User: What chemical problem does a site pose when it mixes greasy side chains, charges and exposed loop backbone? The target is an LpdD-like chaperone-like domain-containing protein from Brevibacillus, possibly a single domain of it, and the binder is a nanobody.

Target: MKKRPFNIEVRRQMMGDDIVYLIGGGVVHIGAVATAYWQDEQVKVELITLPGHKEDQLALECASLACEHQKCTVTAIVGIHIDQASKEEIMLAVKTAREAMHEELFGETK

Starting nanobody: QVQLVESGGGLVQAEGSLRLSCLVSGDVSPEASMGWYRQAPGKQREFVARIRGNGGIMYADSVRGRFTISKDNSKKTLYLQMGSLQPEDTAVYYCRLAYNEEYWGQGTQVTVSS

Advisor: The binder must cover nonpolar surface while giving any buried polar group a partner to replace water. All structures and outcomes here are computed, with no experimental check. The starting nanobody has no reliably predicted binding pose. Numbering runs sequentially along each chain, rather than by an antibody scheme.

User: What does Y99→W do in the nanobody's CDR3?

Advisor: It underperforms the starting design in silico. Tryptophan brings a larger ring system, but neither version settles on the target, so contacts cannot explain the drop.

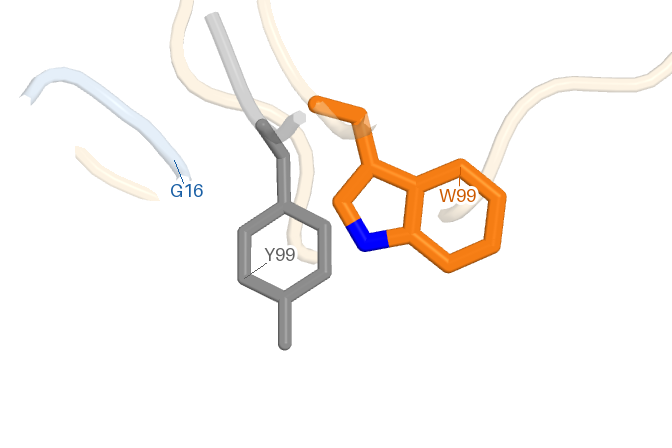
Y99→W beside target G16, with the old side chain gray, the new one orange and target residues blue. Only one of the repeated predictions is pictured each time, with dashes for its possible hydrogen bonds; the discussion ignores those that don't recur across predictions.

User: And E101→P, in the same loop?

Advisor: That is predicted to be neutral. Proline removes a charge and restricts the backbone, yet the pose stays uncertain. The starting sequence remains the working design.

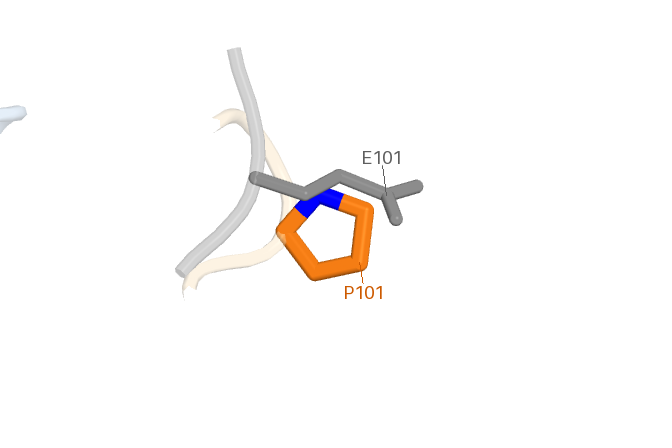
E101→P, with the old binder laid onto the new pose and no target residue close enough to draw.

User: What about its neighbor, E102→M?

Advisor: This mutant ranks higher and becomes the working design. A credible pose now appears, with M102 resting against R12 and M14 on a target strand. Methionine's flexible, nonpolar chain plausibly suits both the target methionine and the hydrocarbon stem of the arginine.

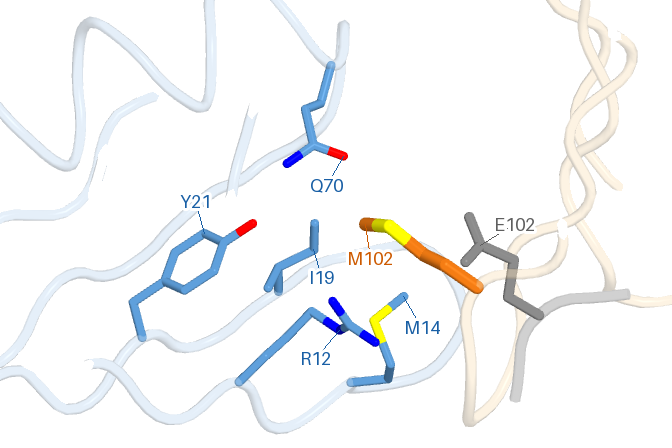
E102→M with target R12, M14, I19, Y21 and Q70.

User: How does M58→F fare in CDR2?

Advisor: It scores far below the working design. M58 lies against target W38 and K71, and with phenylalanine the pose becomes unreliable. A rigid ring may not fit where a slender chain can bend.

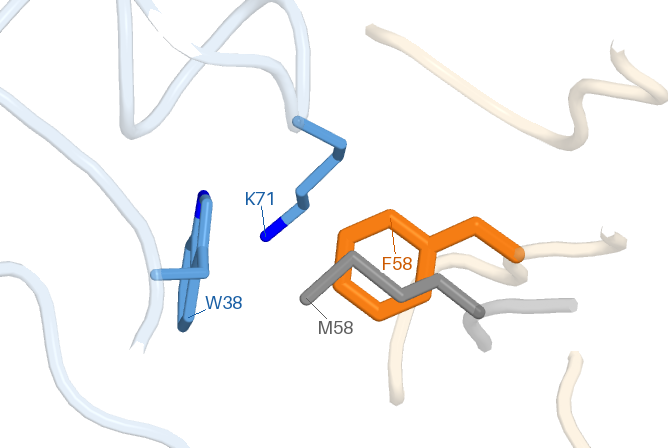
M58→F with target W38 and K71.

User: And N54→S, also in CDR2?

Advisor: The ranking is essentially unchanged. Neither asparagine nor serine keeps a lasting contact with the target, which probably explains the indifference. N54 stays.

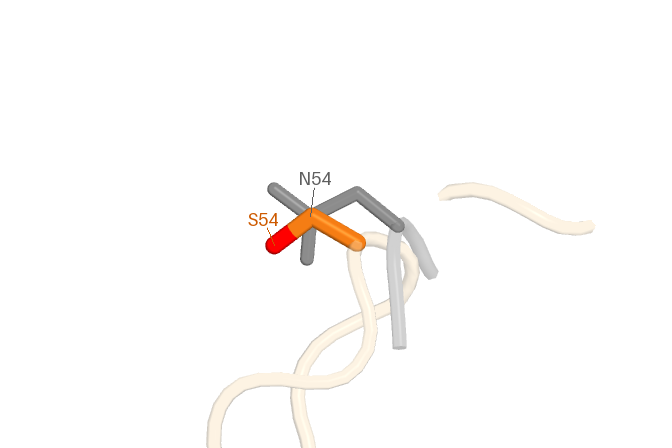
N54→S, with no target residue near enough to show.

User: What happens with R96→H in CDR3?

Advisor: The prediction is weaker binding. R96 hydrogen-bonds to Q70 on a target helix, while the histidine mutant has no dependable pose. Histidine can form hydrogen bonds too, but it may be too short to reach this partner.

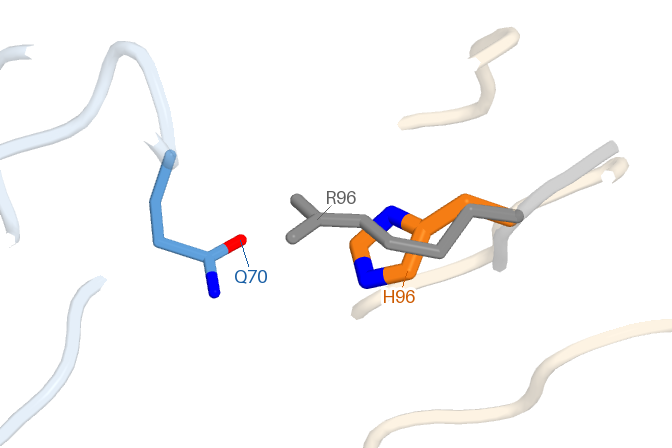
R96→H with target Q70.

User: What about Y99→M?

Advisor: It is predicted to be strongly deleterious. In the working design, Y99 lies against G16 in a target loop, and with methionine the nanobody loses its defined placement. Glycine leaves the backbone exposed, and a flat ring probably covers it better than a flexible chain does.

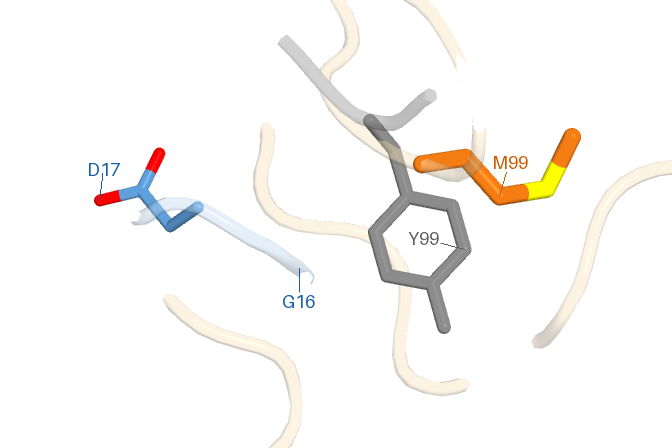
Y99→M with target G16 and D17.

User: How does R50→L do in CDR2?

Advisor: It outperforms the working design in silico and is carried forward alongside M102. R50 hydrogen-bonds to the backbone of target K71, whereas leucine packs against that residue. Lysine has a long hydrocarbon stem, so a nonpolar neighbor may suit it better than another positive charge, even at the cost of a hydrogen bond.

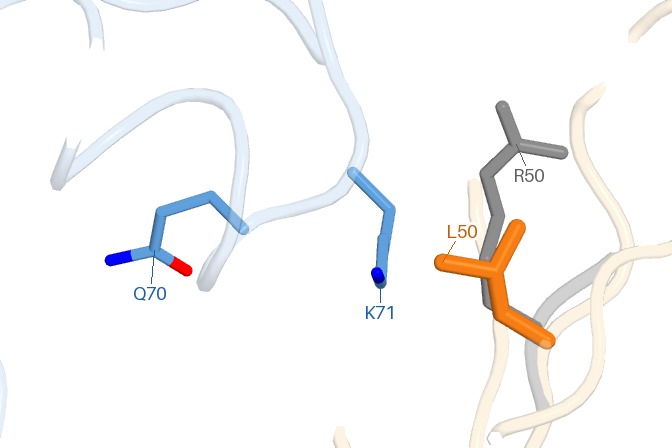
R50→L with target Q70 and K71.

User: And S33→T in CDR1?

Advisor: The mutant is predicted to bind more tightly, so T33 joins the working design. Serine simply sits against target D17, while threonine keeps that contact and adds a hydrogen bond to it. The extra methyl may hold the hydroxyl in a useful orientation. Elsewhere, binder R52 loses a salt bridge with target D18, but the net result is still favorable.

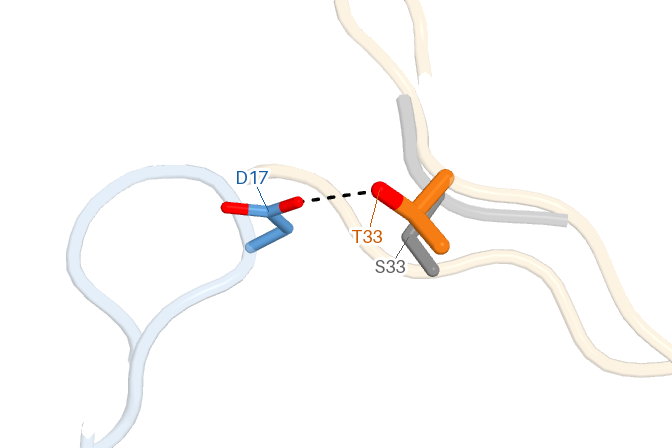
S33→T with target D17.

User: With T33 present, what does the reversal L50→R do?

Advisor: It ranks lower. Arginine now only grazes target K71, and binder R52 loses its hydrogen bond to the K71 backbone. The choice at position 50 thus seems to affect a neighbor's contact as well as its own.

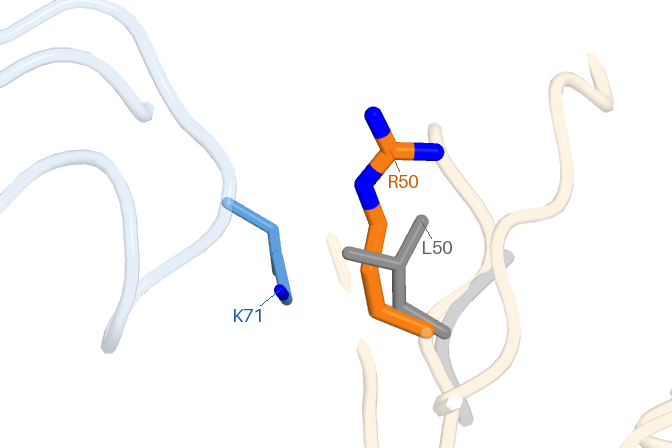
L50→R with target K71.

User: And the reversal M102→E?

Advisor: That underperforms by a wide margin in silico. Glutamate still lies against target R12 and M14 and even gains a salt bridge with R12. The cost of stripping water from a carboxylate beside nonpolar M14 likely outweighs the pairing, a reminder that an extra contact need not improve a design.

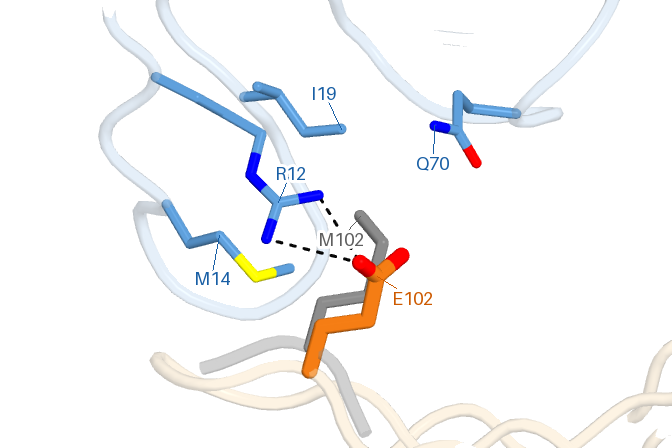
M102→E with target R12, M14, I19 and Q70.

User: What does Y99→P do?

Advisor: It ranks far lower. The tyrosine that covers target G16 is gone, and no trustworthy pose remains. Proline lacks a projecting aromatic face and may also distort CDR3.

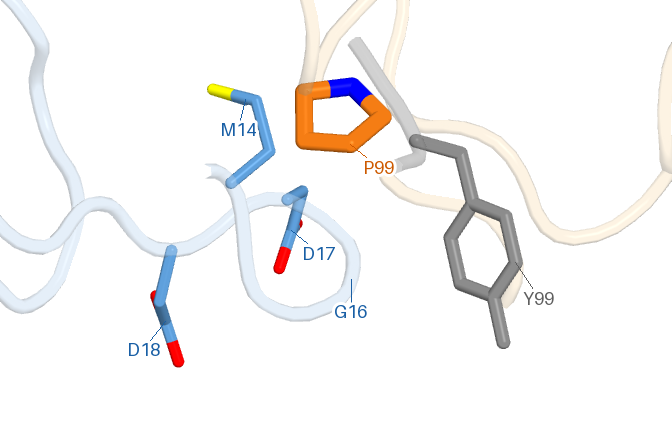
Y99→P laid onto the earlier design's pose, with target M14, G16, D17 and D18.

User: And Y99→F?

Advisor: It scores about level with the working design, which keeps Y99. Phenylalanine covers target G16 as tyrosine does, so the hydroxyl appears dispensable. Since tryptophan, methionine and proline all rank lower, the preference seems to be for a single aromatic ring, though tryptophan is judged only in the starting design.

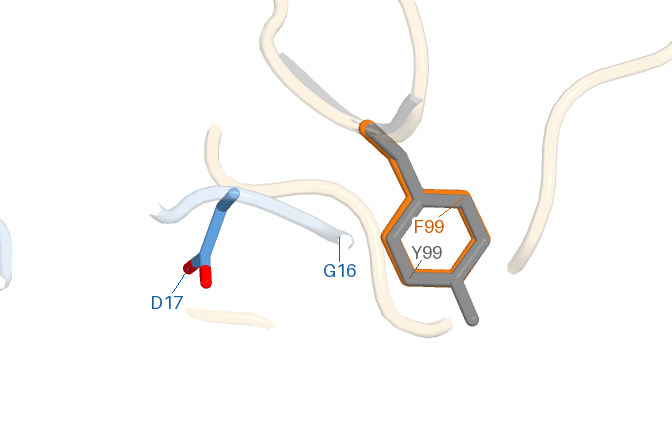
Y99→F with target G16 and D17.

User: How does L50→I compare?

Advisor: Isoleucine scores below leucine. It only brushes target Q70 and K71, where leucine packs against K71. The two are isomers, so shape is the likely cause: isoleucine branches nearer the backbone and places its bulk differently.

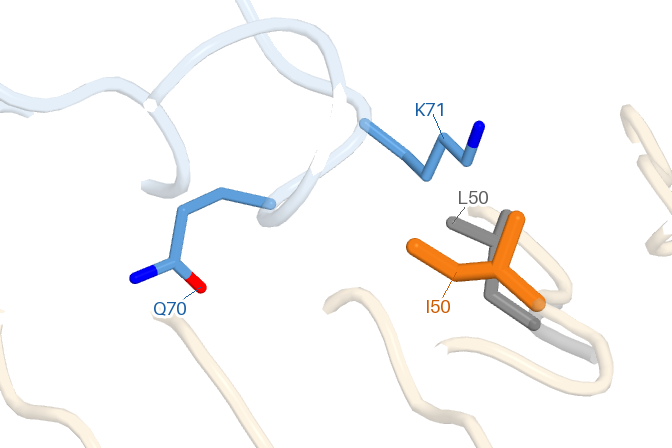
L50→I with target Q70 and K71.

User: What about T33→M?

Advisor: This mutant is predicted to bind much more weakly. Methionine still touches target D17 but loses the hydrogen bond. A longer, nonpolar chain probably crowds the carboxylate without offering it a polar partner.

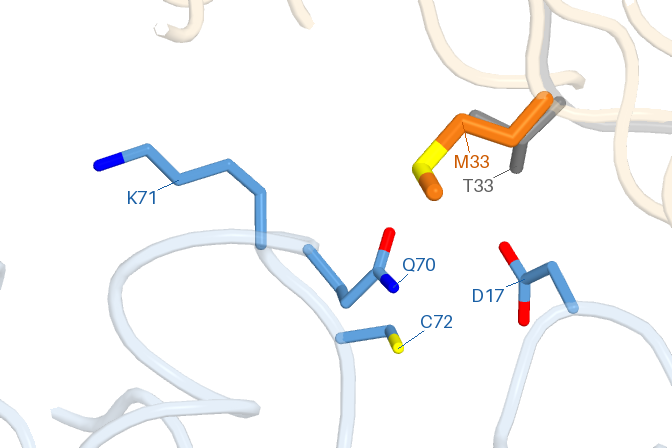
T33→M with target D17, Q70, K71 and C72.

User: And L50→S?

Advisor: The substitution is predicted to be deleterious. Leucine's packing against target K71 disappears, and serine makes no persistent contact in its place. It is presumably too small, so merely avoiding arginine's charge is not enough.

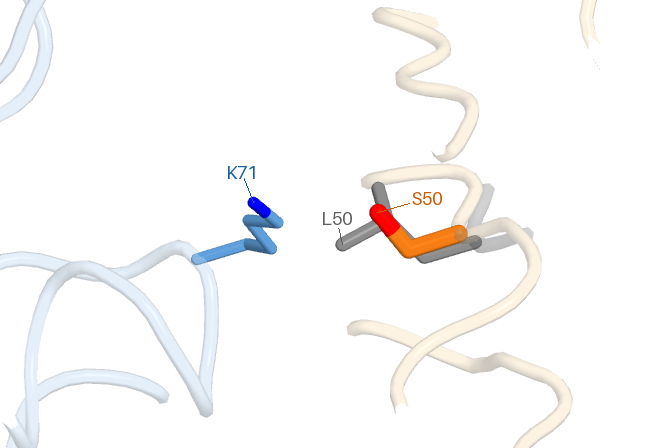
L50→S with target K71.

User: What does E101→K do in CDR3?

Advisor: It ranks lower, and E101 stays. Glutamate and lysine both make only glancing contact with target M14, so the contacts do not explain the difference.

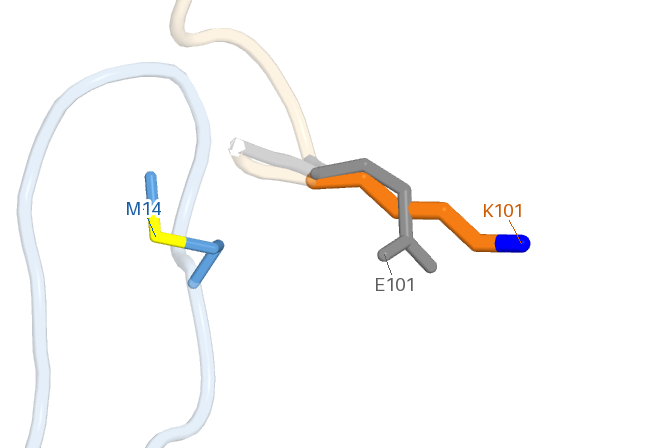
E101→K with target M14.

User: Which design is best overall?

Advisor: The one combining E102→M, R50→L and S33→T. It ranks far above the start, although its predicted interface is only moderately confident.

Final nanobody: QVQLVESGGGLVQAEGSLRLSCLVSGDVSPEATMGWYRQAPGKQREFVALIRGNGGIMYADSVRGRFTISKDNSKKTLYLQMGSLQPEDTAVYYCRLAYNEMYWGQGTQVTVSS

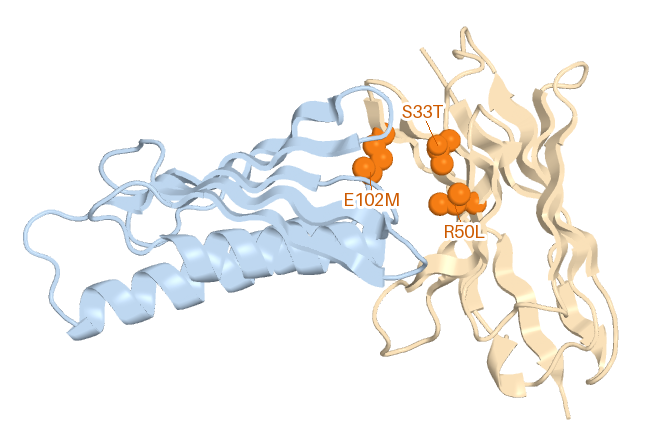
The final complex, with the target pale blue, the binder pale orange and the side chains that differ from the start as orange spheres.

User: So what does this target want from a binder?

Advisor: The predictions favor nonpolar side chains of the right shape against the stems of its basic residues. That means methionine at binder position 102 for target R12 and M14, leucine at 50 for K71, and methionine at 58 for W38 and K71. At the target's G16 and D17, they favor tyrosine or phenylalanine at 99 over the glycine, and threonine at 33 to hydrogen-bond with the aspartate. Arginine is preferred to histidine at 96, facing Q70.

Other modelled contacts support these, though no substitution probes them. Binder R52 forms a salt bridge with D17 and hydrogen-bonds to the K71 backbone, while N100 hydrogen-bonds to the G16 backbone. From the framework, Y37 hydrogen-bonds to the backbone of target H69, R45 to that of L105 and G107, and Q44 to H102. Q44 also packs against target F106, F47 against K71 and W104 against T109.

The predictions disfavor glutamate at 102 despite its salt bridge, arginine, isoleucine or serine at 50, and phenylalanine at 58. They also weigh against methionine at 33, lysine at 101, and tryptophan, methionine or proline at 99.